Editing a nanobody against a Spo0E family phosphatase

The starting design was a 126-residue nanobody for which the model found no convincing position on the target, an aspartyl-phosphate phosphatase of the Spo0E family. All structures and binding effects described here were computed, and none came from a laboratory test.

Target sequence: MTTALTYDACLEKIESLREKMIHAAAKHGMSHPLVLDYSQELDRAHNLAMMHNNNQGKNKPLKEAFEF

Starting nanobody: EVQLVESGGGLVQAGDSLRLSCTASGRSISSLNVAWFRQAPGKEREFVSVILLMFGLTDYADSVRGRFSISADSAKNTVYLQMNSLKPEDTAVYYCAVNSSLYVGGYLREDHYQHWGQGTQVTVSS

In silico complex, binder last:
């Protein structure tokens, strides 16, 4: 069983991965392996955060946390 | 379920500009990868542009780079494709499409996207 992250830890990981992905895309282009790897990790963390949000039935929607 | 409606197509002359809109319902675009594809008569659908709204990142097919611009208005749940310096070879049905995964591998391929609009016709006469 993998170690579960709390909702807040998921949000922190999501933001860190987002920043890394943006930097890698600016440096190497959107199709570079680092960008793809970061986006995959980000997708997994996002799905986990959505599971926490659904289970809690209250926390602010994840989409609001990432709106630009 | 997400639904997409394209609008803004029409008949224009070479050199004109046109702005397409893709309005989503059922889900906010702010967590989506939103792309434009186009299909000319007798040809396969091809990638035009994408916006990765979670990241503020965009990409374009080489054939439209510098002429087309993709943008979004999250308050209206709408993505736009501004098409400038239109050429007859831009004549096609333009489709918007979305993917809800944050994994971006494959954004150039049509099979990456799960939901598609009905399309809007753009015709550029010489």
């Amino acid at each position: 069983m993998t170690t579960a992250l709390t909702y807040d830890a998921c949000l922190e990981k999501i933001e860190s991965l987002r920043e890394k992905m943006i930097h890698a895309a600016a440096k190497h282009g959107m199709s570079h392996p680092l960008v793809l790897d970061y986006s995959q990790e980000l997708d997994r963390a996002h799905n986990l955060a959505m599971m926490h949000n659904n289970n809690q039935g209250k926390n602010k929607p994840l989409k609001e946390a990432f709106e630009f | 379920e997400v639904q997409l409606v394209e609008s803004g197509g029409g008949l224009v002359q070479a050199g004109d500009s046109l702005r397409l809109s893709c309005t989503a319902s059922g889900r906010s675009i702010s967590s989506l990868n939103v792309a434009w594809f186009r299909q000319a008569p007798g040809k396969e659908r091809e990638f035009v542009s994408v916006i990765l709204l979670m990241f503020g990142l965009t990409d374009y097919a080489d054939s439209v780079r510098g002429r087309f611009s993709i943008s979004a208005d999250s308050a209206k749940n709408t993505v736009y494709l501004q098409m400038n310096s239109l050429k007859p070879e831009d004549t096609a049905v333009y489709y918007c499409a979305v993917n809800s995964s944050l994994y971006v591998g494959g954004y150039l391929r049509e099979d990456h996207y799960q939901h598609w609009g009905q399309g809007t016709q753009v015709t550029v006469s010489s």

Residues are numbered sequentially along each chain. Every edit was made in the nanobody, on the best design so far, called the template.

1. Tyr103Asn and Val104Ile changed neighbors in CDR3, neither of which had reliable contacts. The calculation strongly favored this variant, which became the template. Asn103 lay against target Gln40 and Asp43, while Ile104 packed against target Met21, Leu36 and Ser39, its backbone hydrogen bonding to Ser39. A polar side chain beside polar partners and a hydrophobic one beside mostly greasy partners made chemical sense, though neither edit could be credited alone.

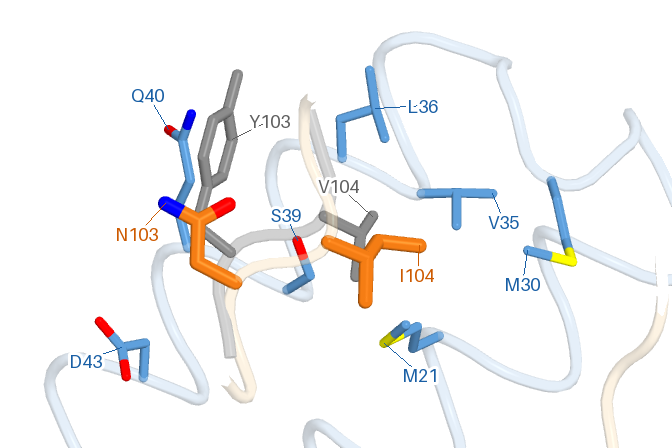
Tyr103Asn and Val104Ile near target Met21, Leu36, Ser39, Gln40 and Asp43, with old side chains gray, new ones orange and target residues blue. Throughout, dashed lines are the polar contacts of just the one model drawn; the text follows the consensus of the predictions, so the two can differ.

2. Leu52Val in CDR2 was paired with Tyr107Thr in CDR3. Both original residues touched target Met30, and Tyr107 also reached Ser31. The pair was heavily disfavored, and the nanobody lost its defined placement. Either shorter side chain may have left this target loop poorly covered.

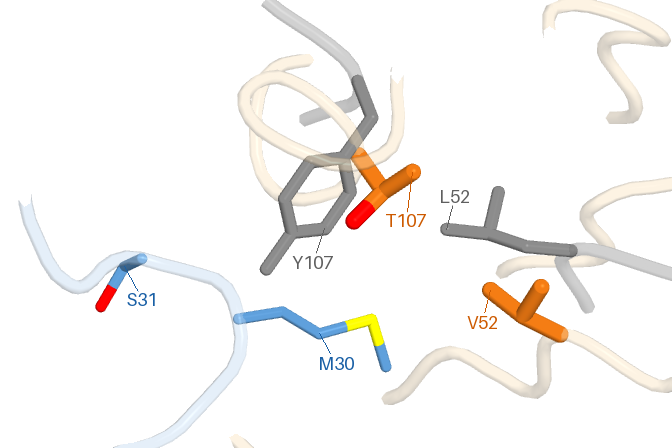
Leu52Val and Tyr107Thr beside target Met30 and Ser31.

3. Asn103His replaced the amide that rested on target Gln40 and Asp43. The calculation came out strongly against it and gave no dependable binding mode. Histidine is also polar, so its bulkier ring may have been the problem.

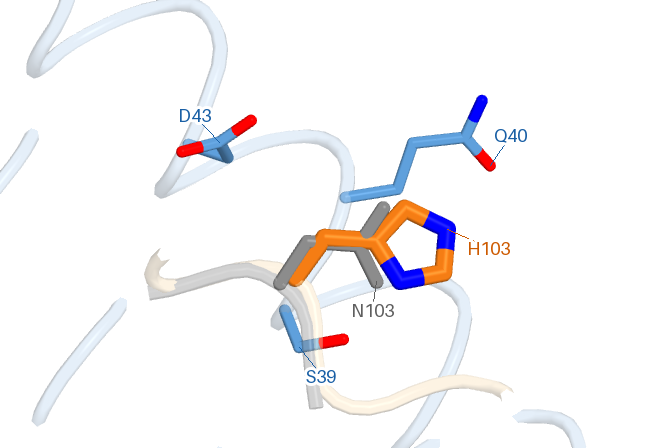
Asn103His with target Ser39, Gln40 and Asp43.

4. Met54Trp and Leu102His came together. Met54, in CDR2, touched target Phe68 and made a backbone hydrogen bond to Arg18, while Leu102 lay against target Leu42, Asp43 and His46. This variant was disfavored. Trp54 kept the hydrogen bond and met target Ile14, Arg18, Leu42 and Phe66, and His102 kept leucine's partners. Those contacts did not explain the setback.

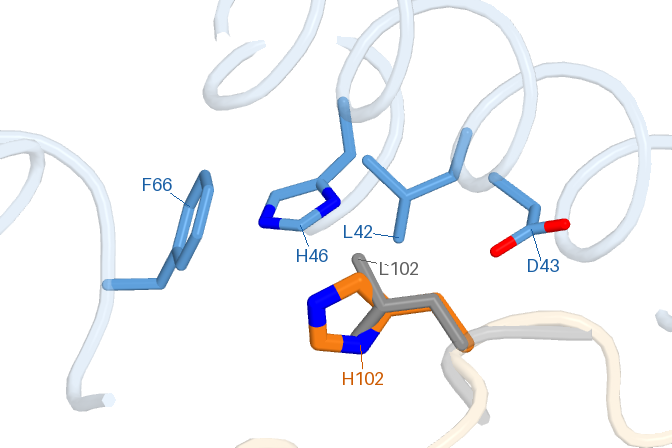
Leu102His among target Leu42, Asp43, His46 and Phe66.

5. Ile104Thr put a hydroxyl group on the residue that covered target Met21, Leu36 and Ser39. The calculation disfavored it. Thr104 added a hydrogen bond to Ser39 but gave up Met21 and Leu36, and nanobody Tyr107 lost its packing on target Ser31. The extra bond apparently did not repay the lost hydrophobic contact.

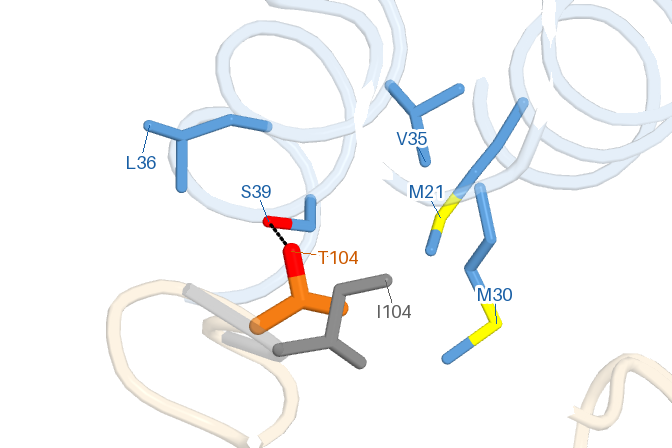
Ile104Thr facing target Met21, Met30, Val35, Leu36 and Ser39.

6. Leu52Thr altered a contact with target Met30, and Ser101Tyr enlarged a CDR3 residue that only grazed target Asp43. Together they were strongly disfavored. Thr52 still touched Met30, and Tyr101 found no consistent partner. Nanobody Val50 and Ile104 picked up Met30, while Ile104 stopped packing on target Ser39, suggesting a shifted fit that either edit could have caused.

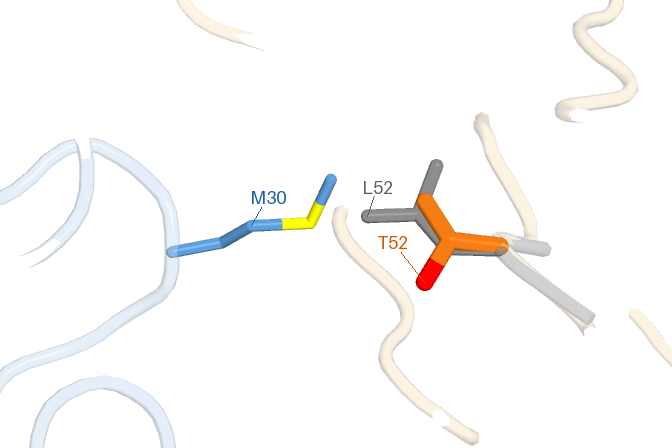
Leu52Thr next to target Met30.

7. Asp59Glu lengthened an acidic CDR2 residue lying against target Met30. It was disfavored by the calculation, although Glu59 kept both the contact and the charge. The contacts gave no explanation, but the extra methylene may have fitted less well.

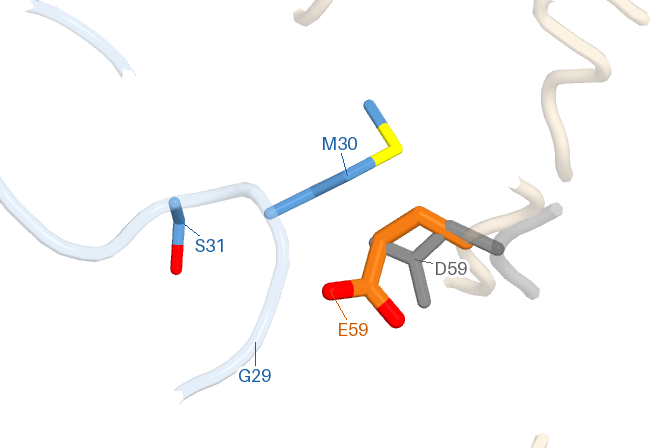
Asp59Glu beside target Gly29, Met30 and Ser31.

8. Leu57Ile changed a CDR2 residue touching target Ala25 and Met30, while Ile104Ala trimmed the side chain on target Met21, Leu36 and Ser39. The calculation heavily disfavored the combination and could no longer place the nanobody reliably. Lost hydrophobic bulk at 104 was a plausible cause, though the altered branching at 57 could also have contributed.

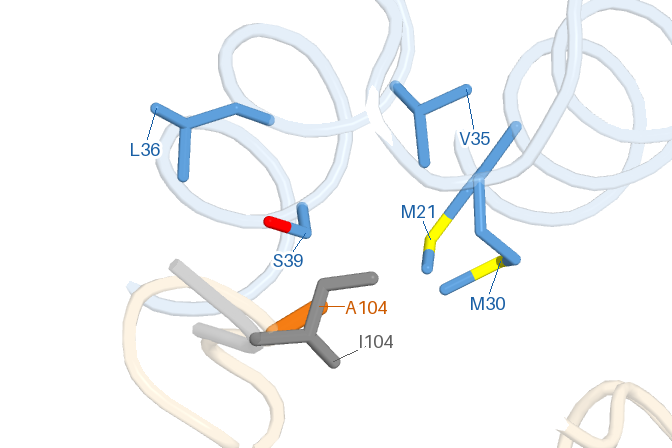
Ile104Ala opposite target Met21, Met30, Val35, Leu36 and Ser39.

9. Gly105Ile added a side chain where CDR3 had only brushed target Leu36 and Ser39. The calculation favored it, and it became the template. Ile105 packed against target Leu36 and Gln40. Nearby, Ile104 gained target Met30, Tyr107 gained target Leu36, and Leu102 traded target Leu42 for Phe66. The benefit may have come from added packing or from a less flexible loop settling differently.

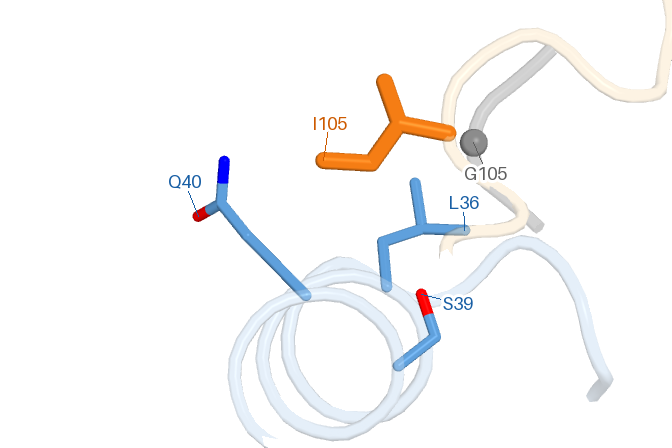
Gly105Ile with target Leu36, Ser39 and Gln40.

10. Met54Arg replaced a residue that now touched target Phe66 and still hydrogen bonded through its backbone to Arg18. This variant was favored and took over as the template. Arg54 kept that bond, lay against target Ala65 and hydrogen bonded to its backbone. A close approach between two positive charges, nanobody Arg27 and target Lys63, also disappeared. Both the new bond and the reduced repulsion could have helped.

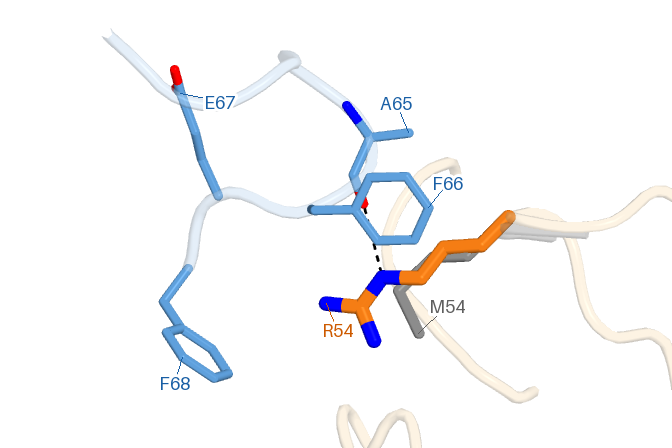
Met54Arg near target Ala65, Phe66, Glu67 and Phe68.

11. Ile105Ala shortened the side chain resting on target Gln40, and His112Phe changed a CDR3 residue with no regular target contact. The calculation was essentially indifferent, so the template stayed. Ala105 only skimmed target Leu36, Ser39 and Gln40, and Phe112 found no lasting partner. Unless the two edits offset each other, simply replacing glycine at 105 may have mattered more than isoleucine's bulk.

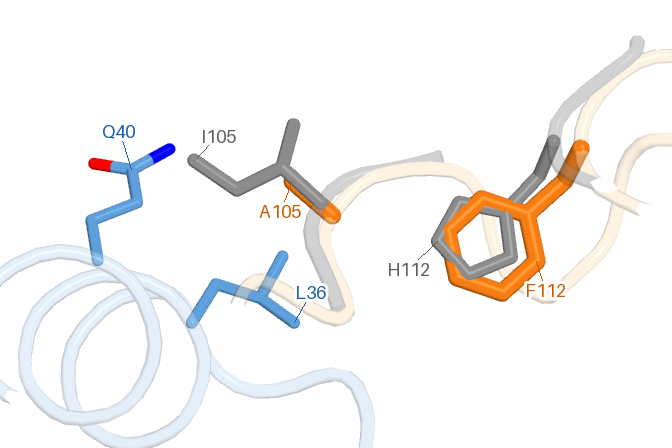
Ile105Ala and His112Phe, shown with target Leu36 and Gln40.

12. Asp59Trp enlarged a neighbor of target Met30, and Leu102Ile reshaped the residue against target Asp43, His46 and Phe66. The variant was strongly disfavored, with no trustworthy arrangement of the two chains. Crowding at 59 or branching close to the backbone at 102 could have been responsible.

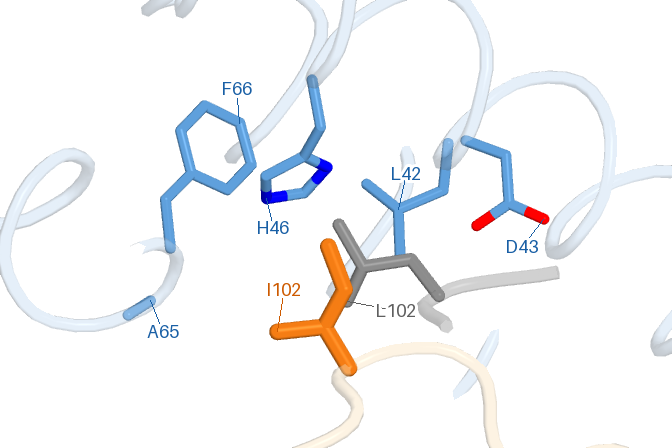
Leu102Ile among target Leu42, Asp43, His46, Ala65 and Phe66.

13. Tyr107Glu replaced a residue that covered target Met30, Ser31 and Leu36 and hydrogen bonded to the Ser31 backbone. The calculation weighed heavily against it, and the placement became uncertain. Glutamate probably could not supply the ring's broad packing surface or donate a hydrogen bond as tyrosine can.

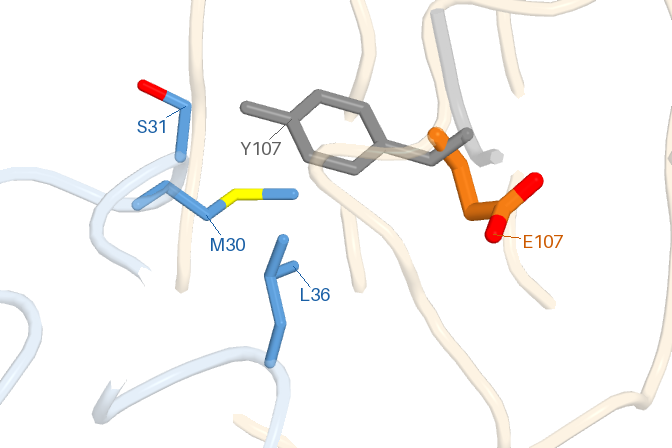
Tyr107Glu overlaid on the template's pose, with target Met30, Ser31 and Leu36.

14. Ile104Asp introduced a charge where isoleucine touched target Met21, Met30, Leu36 and Ser39. It was sharply disfavored, and no clear binding mode remained. Stripping water from a carboxylate among mostly nonpolar neighbors would be expected to be costly.

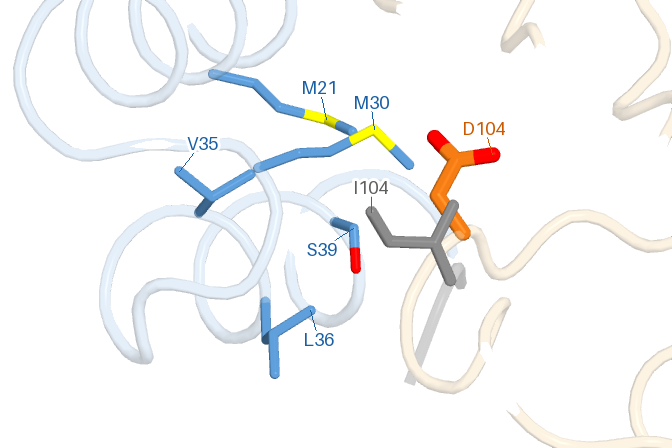
Ile104Asp overlaid on the template's pose, with target Met21, Met30, Val35, Leu36 and Ser39.

15. Ile104Asn put a neutral amide in place of the same isoleucine, with its four target partners. The calculation strongly disfavored this variant too, again without a settled complex. Charge alone therefore seemed not to be the issue. Taken with threonine and aspartate, the result suggested a need for substantial hydrophobic surface here.

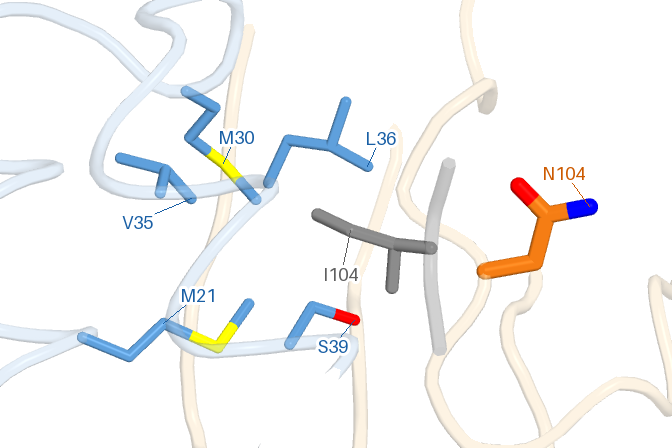
Ile104Asn facing target Met21, Met30, Val35, Leu36 and Ser39.

16. Asp59Leu swapped the acid beside target Met30 for a hydrophobic residue of similar size. It was heavily disfavored, leaving the nanobody without a credible position. Leucine might seem a natural partner for methionine, and the contacts did not explain the result. Since glutamate also fell short, aspartate's short polar side chain may have helped shape CDR2.

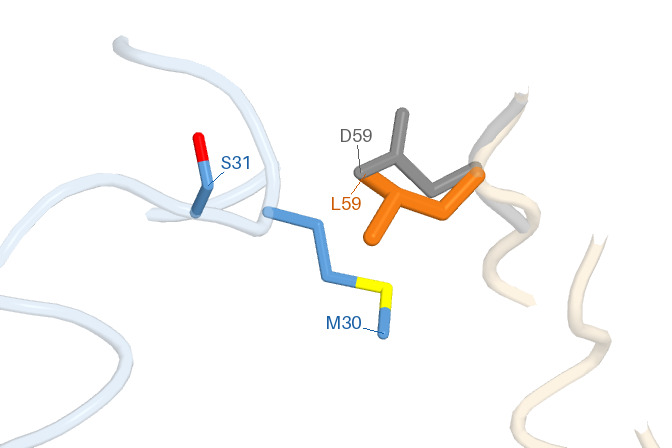
Asp59Leu overlaid on the template's pose, with target Met30 and Ser31.

The best design was variant 10, carrying Met54Arg, Tyr103Asn, Val104Ile and Gly105Ile. The calculation favored it by a wide margin over the start, although its predicted interface was only moderately confident.

Final nanobody: EVQLVESGGGLVQAGDSLRLSCTASGRSISSLNVAWFRQAPGKEREFVSVILLRFGLTDYADSVRGRFSISADSAKNTVYLQMNSLKPEDTAVYYCAVNSSLNIIGYLREDHYQHWGQGTQVTVSS

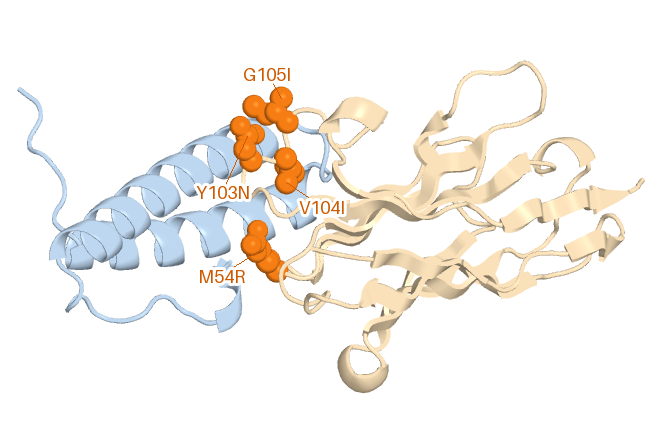
The final complex, with the target pale blue, the nanobody pale orange and side chains that differ from the start as orange spheres.

Against this target, the predictions favored hydrophobic coverage of Met21, Met30 and Leu36, supplied by nanobody Ile104 and the aromatic Tyr107. In CDR2, Leu52 and Leu57 also covered target Met30, while Phe55, never edited, lay against target Arg18, Met21, Ile22 and Leu42. Leu102 met target Asp43, His46 and Phe66. The three leucines were changed only in paired edits, so their individual importance remained uncertain.

Around that core, the predictions favored a compact amide at 103 facing target Gln40 and Asp43, arginine at 54 reaching the target Ala65 backbone, aspartate at 59, and isoleucine or possibly just alanine at 105. They argued against smaller polar or charged residues at 104, an acid at 107, histidine at 103, and either lengthening Asp59 or making it hydrophobic.